Editing a nanobody against a Chloroflexota NUDIX domain-containing protein

Target, a NUDIX domain-containing protein from Chloroflexota: MDQGGGRTWDGRPVSPEPPYGATVVVYRRGVGGVEFLVLHRAHEGVGYEGEWAWTPPSGARYPGEPIEECAARELREETGLTLPLERTGYGDERWYVYMAEAEPGDEVRLGEEHDRCEWVGAEEAIRRCLPEQVSAPLRSVARDLEVDGC

Starting nanobody, numbered sequentially along the chain: EVQLVESGGGLVQPGGSLRLSCAASGVISSLDVAGWFRQAPGKGREFVATHVRYGGSGRTNYADSVKGRFTISRDNAGNSVYLQMNSLRAEDTAVYYCLFTPLVFGVWVLEDAYWGQGTQVTVSS

A model of the two together, with the target as the first chain:
Amino acid sequence: MDQGGGRTWDGRPVSPEPPYGATVVVYRRGVGGVEFLVLHRAHEGVGYEGEWAWTPPSGARYPGEPIEECAARELREETGLTLPLERTGYGDERWYVYMAEAEPGDEVRLGEEHDRCEWVGAEEAIRRCLPEQVSAPLRSVARDLEVDGC
Amino acid sequence: EVQLVESGGGLVQPGGSLRLSCAASGVISSLDVAGWFRQAPGKGREFVATHVRYGGSGRTNYADSVKGRFTISRDNAGNSVYLQMNSLRAEDTAVYYCLFTPLVFGVWVLEDAYWGQGTQVTVSS
Repeated sequence: MDQGGGRTWDGRPVSPEPPYGATVVVYRRGVGGVEFLVLHRAHEGVGYEGEWAWTPPSGARYPGEPIEECAARELREETGLTLPLERTGYGDERWYVYMAEAEPGDEVRLGEEHDRCEWVGAEEAIRRCLPEQVSAPLRSVARDLEVDGC
Repeated sequence: EVQLVESGGGLVQPGGSLRLSCAASGVISSLDVAGWFRQAPGKGREFVATHVRYGGSGRTNYADSVKGRFTISRDNAGNSVYLQMNSLRAEDTAVYYCLFTPLVFGVWVLEDAYWGQGTQVTVSS
């Protein structure tokens, strides 16, 4: 009998029921506008800039883990941050999208899976985070924050 | 419509080698994950190997029972996947199925997979 549910790209088990994971779009408000936290994955080396090189904080849900706890855990593991999370209407039944506002004093401490991070404006975040499934949540949240900030 | 065609199965003696091939036909919007599962008589399907594109050149994963003996590979276009099976043993006897499935943020699920019809591998003296 086949084992239901999912696996990560590197073979680890994932929740057998959706959602399978979450993205946390972390932003902060600066003098020049809203900036987004993007993380560079270490797996392909520091010079790799292709698809999946840069993402917002994100990760897979463990079997039995509540999705809100997954989002908070991935944020903490990847960035060292603990922030109030707001569920957005973006994503779908398989992958939830949260947003979180960081304060200027919040310090990012990367986990082993990432070798650097940057705070960048919306256009740069969207351009850098490929493919479209990575950039779409960023674009959507950025649009919402522009409306709210007028 | 996606169809997968396996080939390369057959009868081989213990210690022998076989190479399985699988080609996808039709329109596939994503070829992120390619892999092999197998099913022995009276058992469920079990994982053998995957090649997963999640940035860069991809990552291979193997079941412990085949590590060091089996090698998964794919062509550059990514719509064909291969399984080189060396040092074959009687317990490797099974129907081997290829699969392709999309990846969602580094995750894949069996429910989304396209499966081939299977090719028989028999390892017997």

All structures and effects on binding described here come from computation, and none is measured.

Trial 1. The edit is R59W in the binder's CDR2, where the arginine lies against target W9 and D10. The design ranks better and becomes the running best. W59 keeps both neighbours, and binder R45 gains a backbone hydrogen bond to target Q3. A broad, rigid ring probably covers this patch better than a flexible, charged chain.

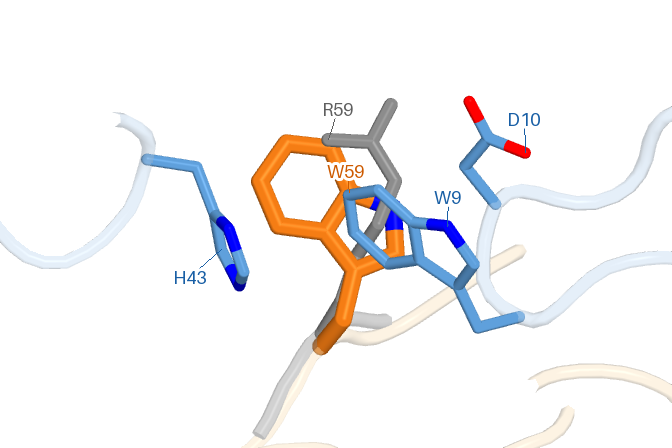
R59W near target W9, D10 and H43, with the old side chain gray, the new one orange and target residues blue. Here and below, any dashes link polar atoms that lie close in one sampled model; the text counts only contacts that most of the models share.

Trial 2. L103P replaces a CDR3 leucine that only grazes target Q133. It is predicted to weaken binding and is dropped. P103 reaches target W9, but binder Y54 loses its contact and backbone hydrogen bond with target R41. Proline's restricted backbone may shift how the loops sit.

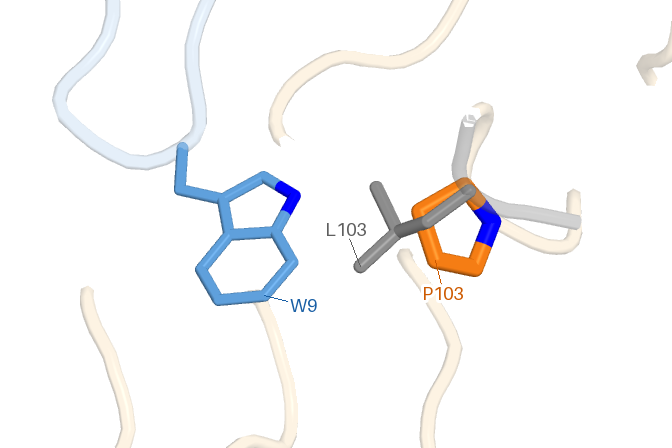
L103P beside target W9.

Trial 3. G56R in CDR2 comes with F105Y in CDR3. The glycine makes a backbone hydrogen bond to target Y48, while the phenylalanine sits among target W52, W95, Q133 and V134. The pair ranks worse than the running best. R56 rests on Y48 without the bond, and Y105 keeps W95 and a backbone bond to Q133 but loses W52 and V134. A hydroxyl may suit this largely nonpolar pocket poorly, though either edit could be responsible.

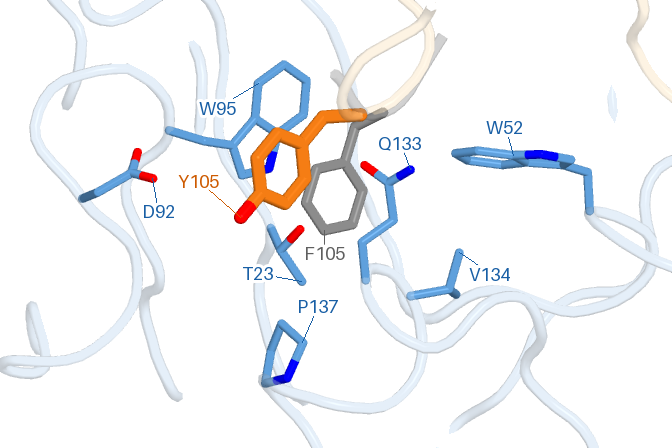
F105Y among target W52, W95, Q133 and V134.

Trial 4. V104A and G106P alter CDR3, where the valine touches target W95 and the glycine forms a backbone hydrogen bond with target W9. This design is predicted to bind more weakly. A104 makes only glancing contacts, while P106 keeps the W9 bond and meets W95. CDR2 loses its backbone bonds to target R41 and Y48, suggesting a displacement that cannot be assigned to one edit.

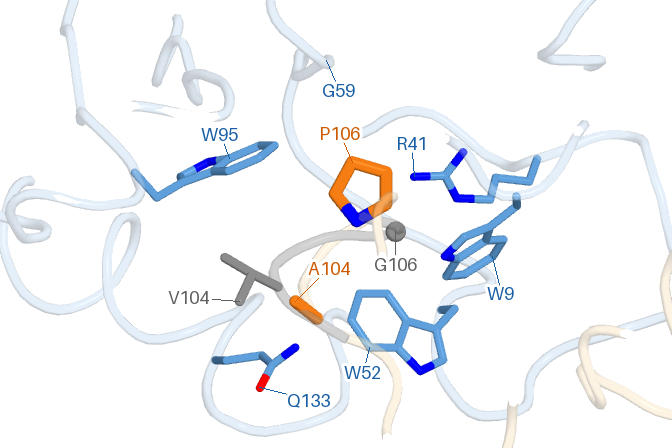
V104A and G106P near target W9, W52, W95 and Q133.

Trial 5. G56R is tried alone, again replacing the glycine bonded to target Y48. It is predicted to be harmful. R56 leans on Y48 and hydrogen bonds to the backbone of target E44, but the original bond goes, as do CDR3 contacts with target V134 and Y20. The long side chain may be hard to accommodate, and it could account for the result of trial 3.

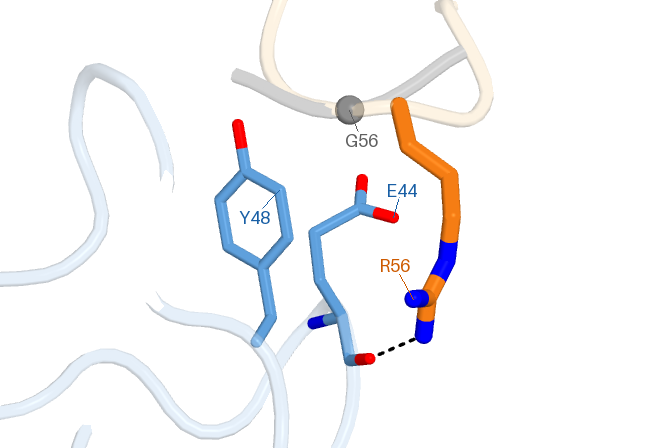
G56R beside target E44 and Y48.

Trial 6. W108Y changes a CDR3 tryptophan that lies along target R7 and pairs with its backbone. The edit is predicted to be harmless, with no gain, and is not kept. Y108 makes the same contacts, so the smaller aromatic ring appears sufficient.

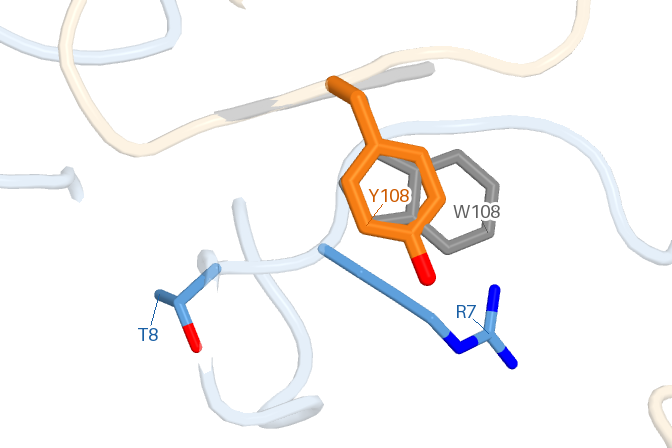
W108Y beside target R7 and T8.

Trial 7. V104Y and F105M replace the CDR3 valine on target W95 and the phenylalanine among target W52, W95, Q133 and V134. Together they are predicted to strengthen binding, and both enter the running best. Y104 spans W95 and Q133. M105 keeps W95, V134 and Q133, including the backbone bond, and binder L110 gains a backbone pairing with target G5. A flexible methionine beside a larger ring may fit this surface better, but their contributions are not separated.

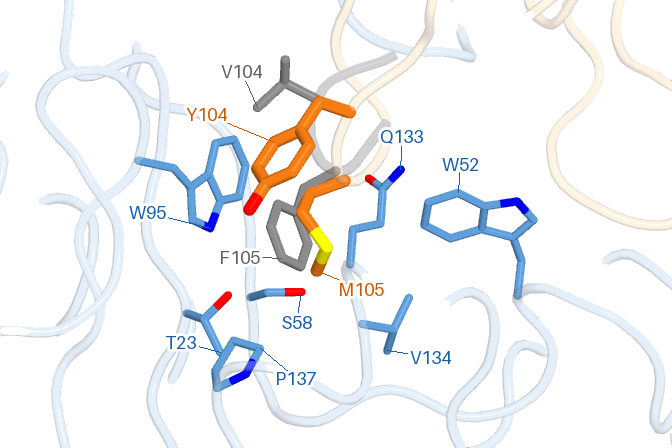
V104Y and F105M near target W52, W95, Q133 and V134.

Trial 8. V107I enlarges a CDR3 valine touching target V14, A60 and W95. The design ranks level with the running best, which stands. I107 keeps V14 and exchanges the others for target T8 and Y20, while binder M105 loses target V134. The extra carbon seems to redistribute contact without improving it.

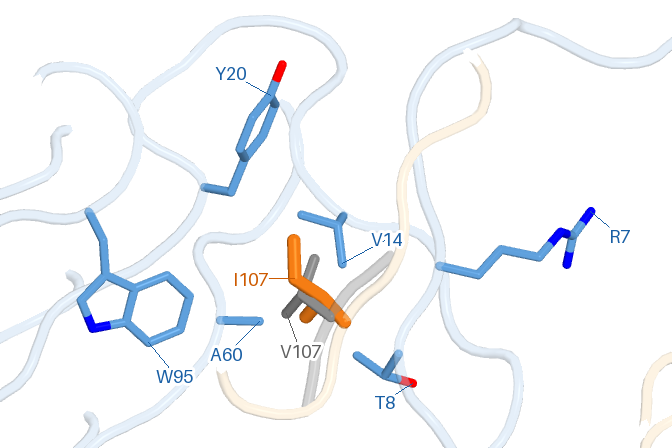
V107I among target T8, V14, Y20, A60 and W95.

Trial 9. G55V in CDR2 is combined with M105V in CDR3. The glycine brushes target E44, Y48, E51 and W52, and the methionine contacts target W95, Q133 and V134. The result ranks worse. V55 meets target H43, E44 and Y48, but V105 gives up V134 and holds Q133 only through the backbone bond. Binder L110 also loses its pairing with target G5. Valine may be too short at 105 or awkward at 55.

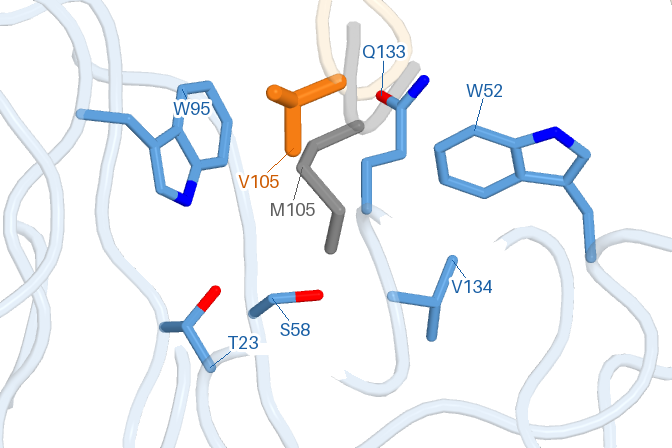
M105V among target W52, W95, Q133 and V134.

Trial 10. L103P returns, now beside binder Y104 and M105, with the leucine still just skimming target Q133. The design is predicted to bind much more weakly. P103 contacts target W9 and W52, but Y104 moves from target Q133 toward D92 and R94, and M105 loses target V134. Binder Y54 again loses its backbone bond to target R41. Both proline trials suggest that a residue with little direct contact can still matter for loop shape.

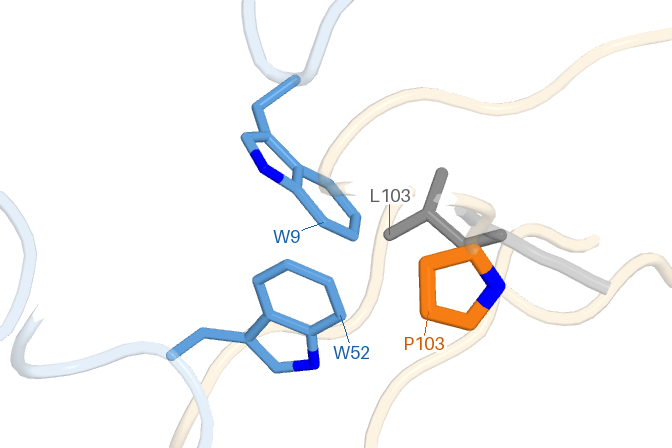
L103P beside target W9 and W52.

Trial 11. L110Y replaces a CDR3 leucine whose only steady contact is a backbone pairing with target G5. It ranks better and is carried forward. Y110 retains the pairing, lies across target D2, G5, G6 and R7, and hydrogen bonds to R7. The glycines leave the target's backbone exposed, which probably suits a flat ring with a polar tip.

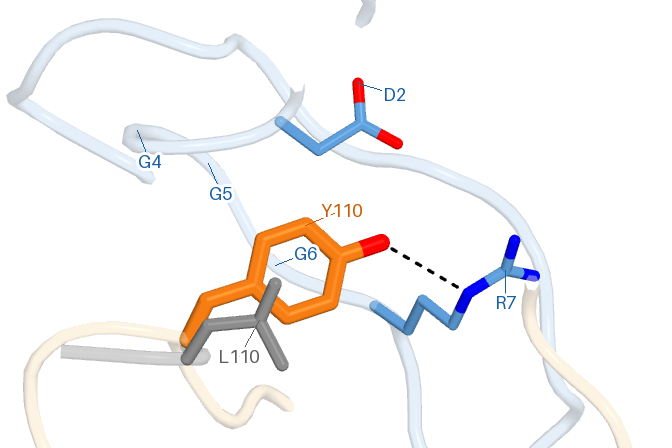
L110Y along target D2, G4, G5, G6 and R7.

Trial 12. Y54F removes the hydroxyl from a CDR2 tyrosine that contacts target W9, R41 and W52 and makes a backbone bond to R41. Predicted binding is essentially unchanged, and Y54 stays. F54 preserves all these interactions, so the hydroxyl appears dispensable.

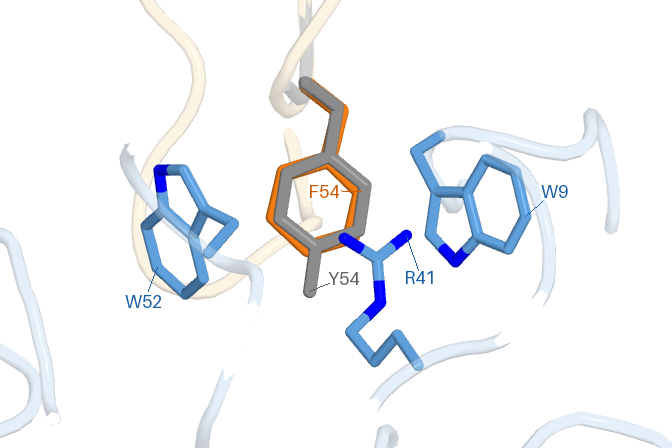
Y54F among target W9, R41 and W52.

Trial 13. Y110N replaces the CDR3 ring lying across target D2, G5, G6 and R7. The edit is predicted to be harmful. N110 keeps the G5 pairing and hydrogen bonds to the backbone of target G4, but loses the broad contact and the R7 bond. With leucine and asparagine both ranking below tyrosine, coverage by the ring is the likely advantage.

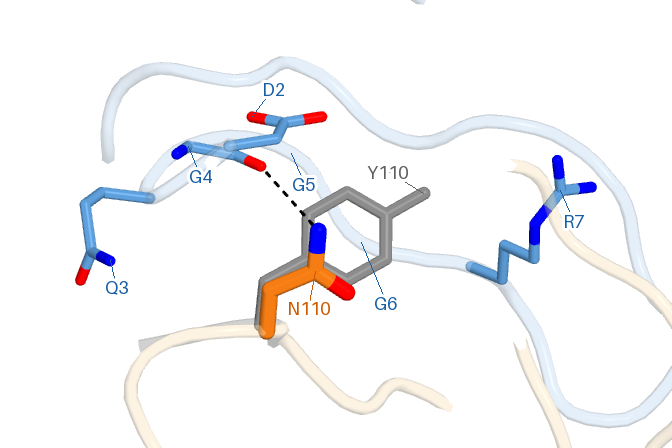
Y110N along target D2 through R7.

Trial 14. Y104Q changes the CDR3 tyrosine resting on target W95 and Q133. The design ranks about even and is not adopted. Q104 only brushes Q133, and binder E111 loses a salt bridge to target R94, while binder Y110 gains a hydrogen bond to target D2. The ring at 104 therefore seems inessential in this setting.

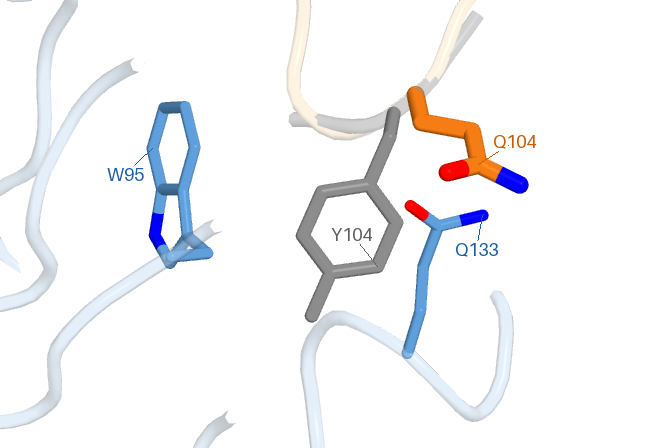
Y104Q beside target W95 and Q133.

Trial 15. G56N and G58D replace two CDR2 glycines, the first bonded to target Y48 and the second lightly touching target H43 and E44. The pair is predicted to be neutral, leaving the running best in place. N56 trades the Y48 bond for hydrogen bonds with E44 and lies against both residues, while D58 has no lasting target contact. Position 56 can apparently accept a small polar side chain, at least alongside D58.

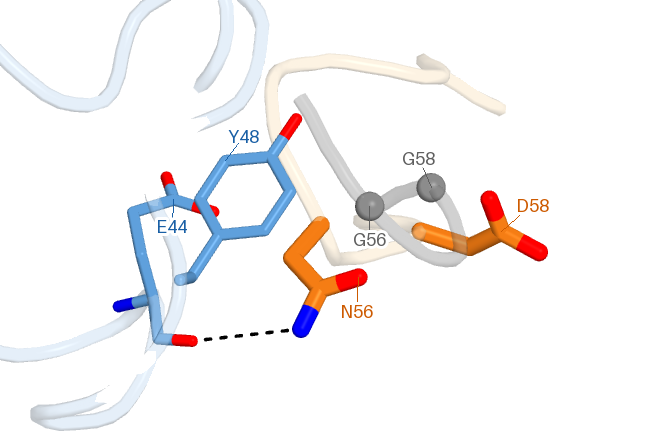
G56N and G58D near target E44 and Y48.

Trial 16. V107I is repeated with binder Y110 present, the valine still touching target V14, A60 and W95. Again the ranking hardly moves, and the valine stays. I107 contacts target T8, V14, Y20 and W95, but binder M105 loses target V134 and binder V109 loses target G5. Gains and losses plausibly cancel.

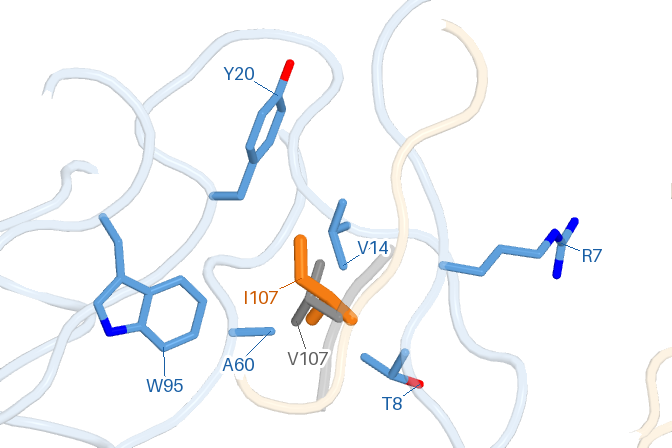
V107I among target T8, V14, Y20, A60 and W95.

Trial 17. G55M in CDR2 accompanies D112T in CDR3. The glycine skims target H43, E44, Y48, E51 and W52, and the aspartate forms a salt bridge with target R94. Together the edits are predicted to be harmless but no help, and neither is kept. M55 contacts target W9, H43, Y48 and W52 and makes a backbone bond to Y48. T112 loses the salt bridge, and binder G56 and S57 lose their backbone bonds to the target. The new contacts may offset these losses.

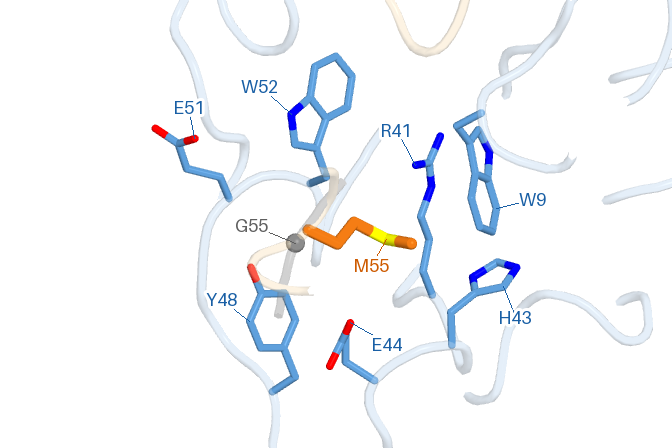
G55M among target W9, H43, Y48 and W52.

The overall best is the design from trial 11, carrying R59W, V104Y, F105M and L110Y. It ranks far better than the start, and its interface is predicted with confidence.

Final nanobody: EVQLVESGGGLVQPGGSLRLSCAASGVISSLDVAGWFRQAPGKGREFVATHVRYGGSGWTNYADSVKGRFTISRDNAGNSVYLQMNSLRAEDTAVYYCLFTPLYMGVWVYEDAYWGQGTQVTVSS

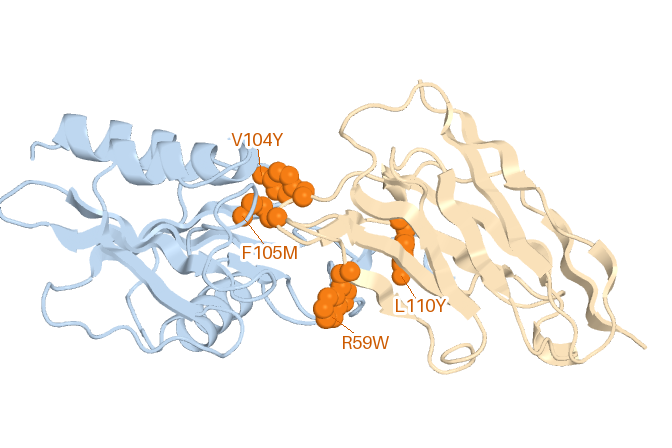
The final complex, with the target pale blue, the binder pale orange and side chains that differ from the start as orange spheres.

Against this target, the predictions favor a CDR3 that follows the target's N-terminal stretch, with backbone hydrogen bonds from binder G106, W108 and Y110 to target W9, R7 and G5. Aromatic side chains suit the surrounding surface: tyrosine at binder 110 over the glycine-rich segment, tryptophan at 59 on target W9 and D10, either tryptophan or tyrosine at 108, and either tyrosine or phenylalanine at 54.

At binder 105, they favor a nonpolar side chain long enough to reach across target W95, Q133 and V134. Methionine appears in the best design, though it was introduced together with Y104, which glutamine can replace. Valine and isoleucine serve equally at 107. Binder E111 and D112 form salt bridges with target R94, but each bridge disappears in one variant with no net cost.

The predictions disfavor proline at binder 103, arginine at 56 and asparagine at 110. The pairs V104A with G106P and G55V with M105V also fare worse, without a single edit to blame. Added contacts at one position often come with losses elsewhere, so the favored designs cover more of the target while leaving both loops seated.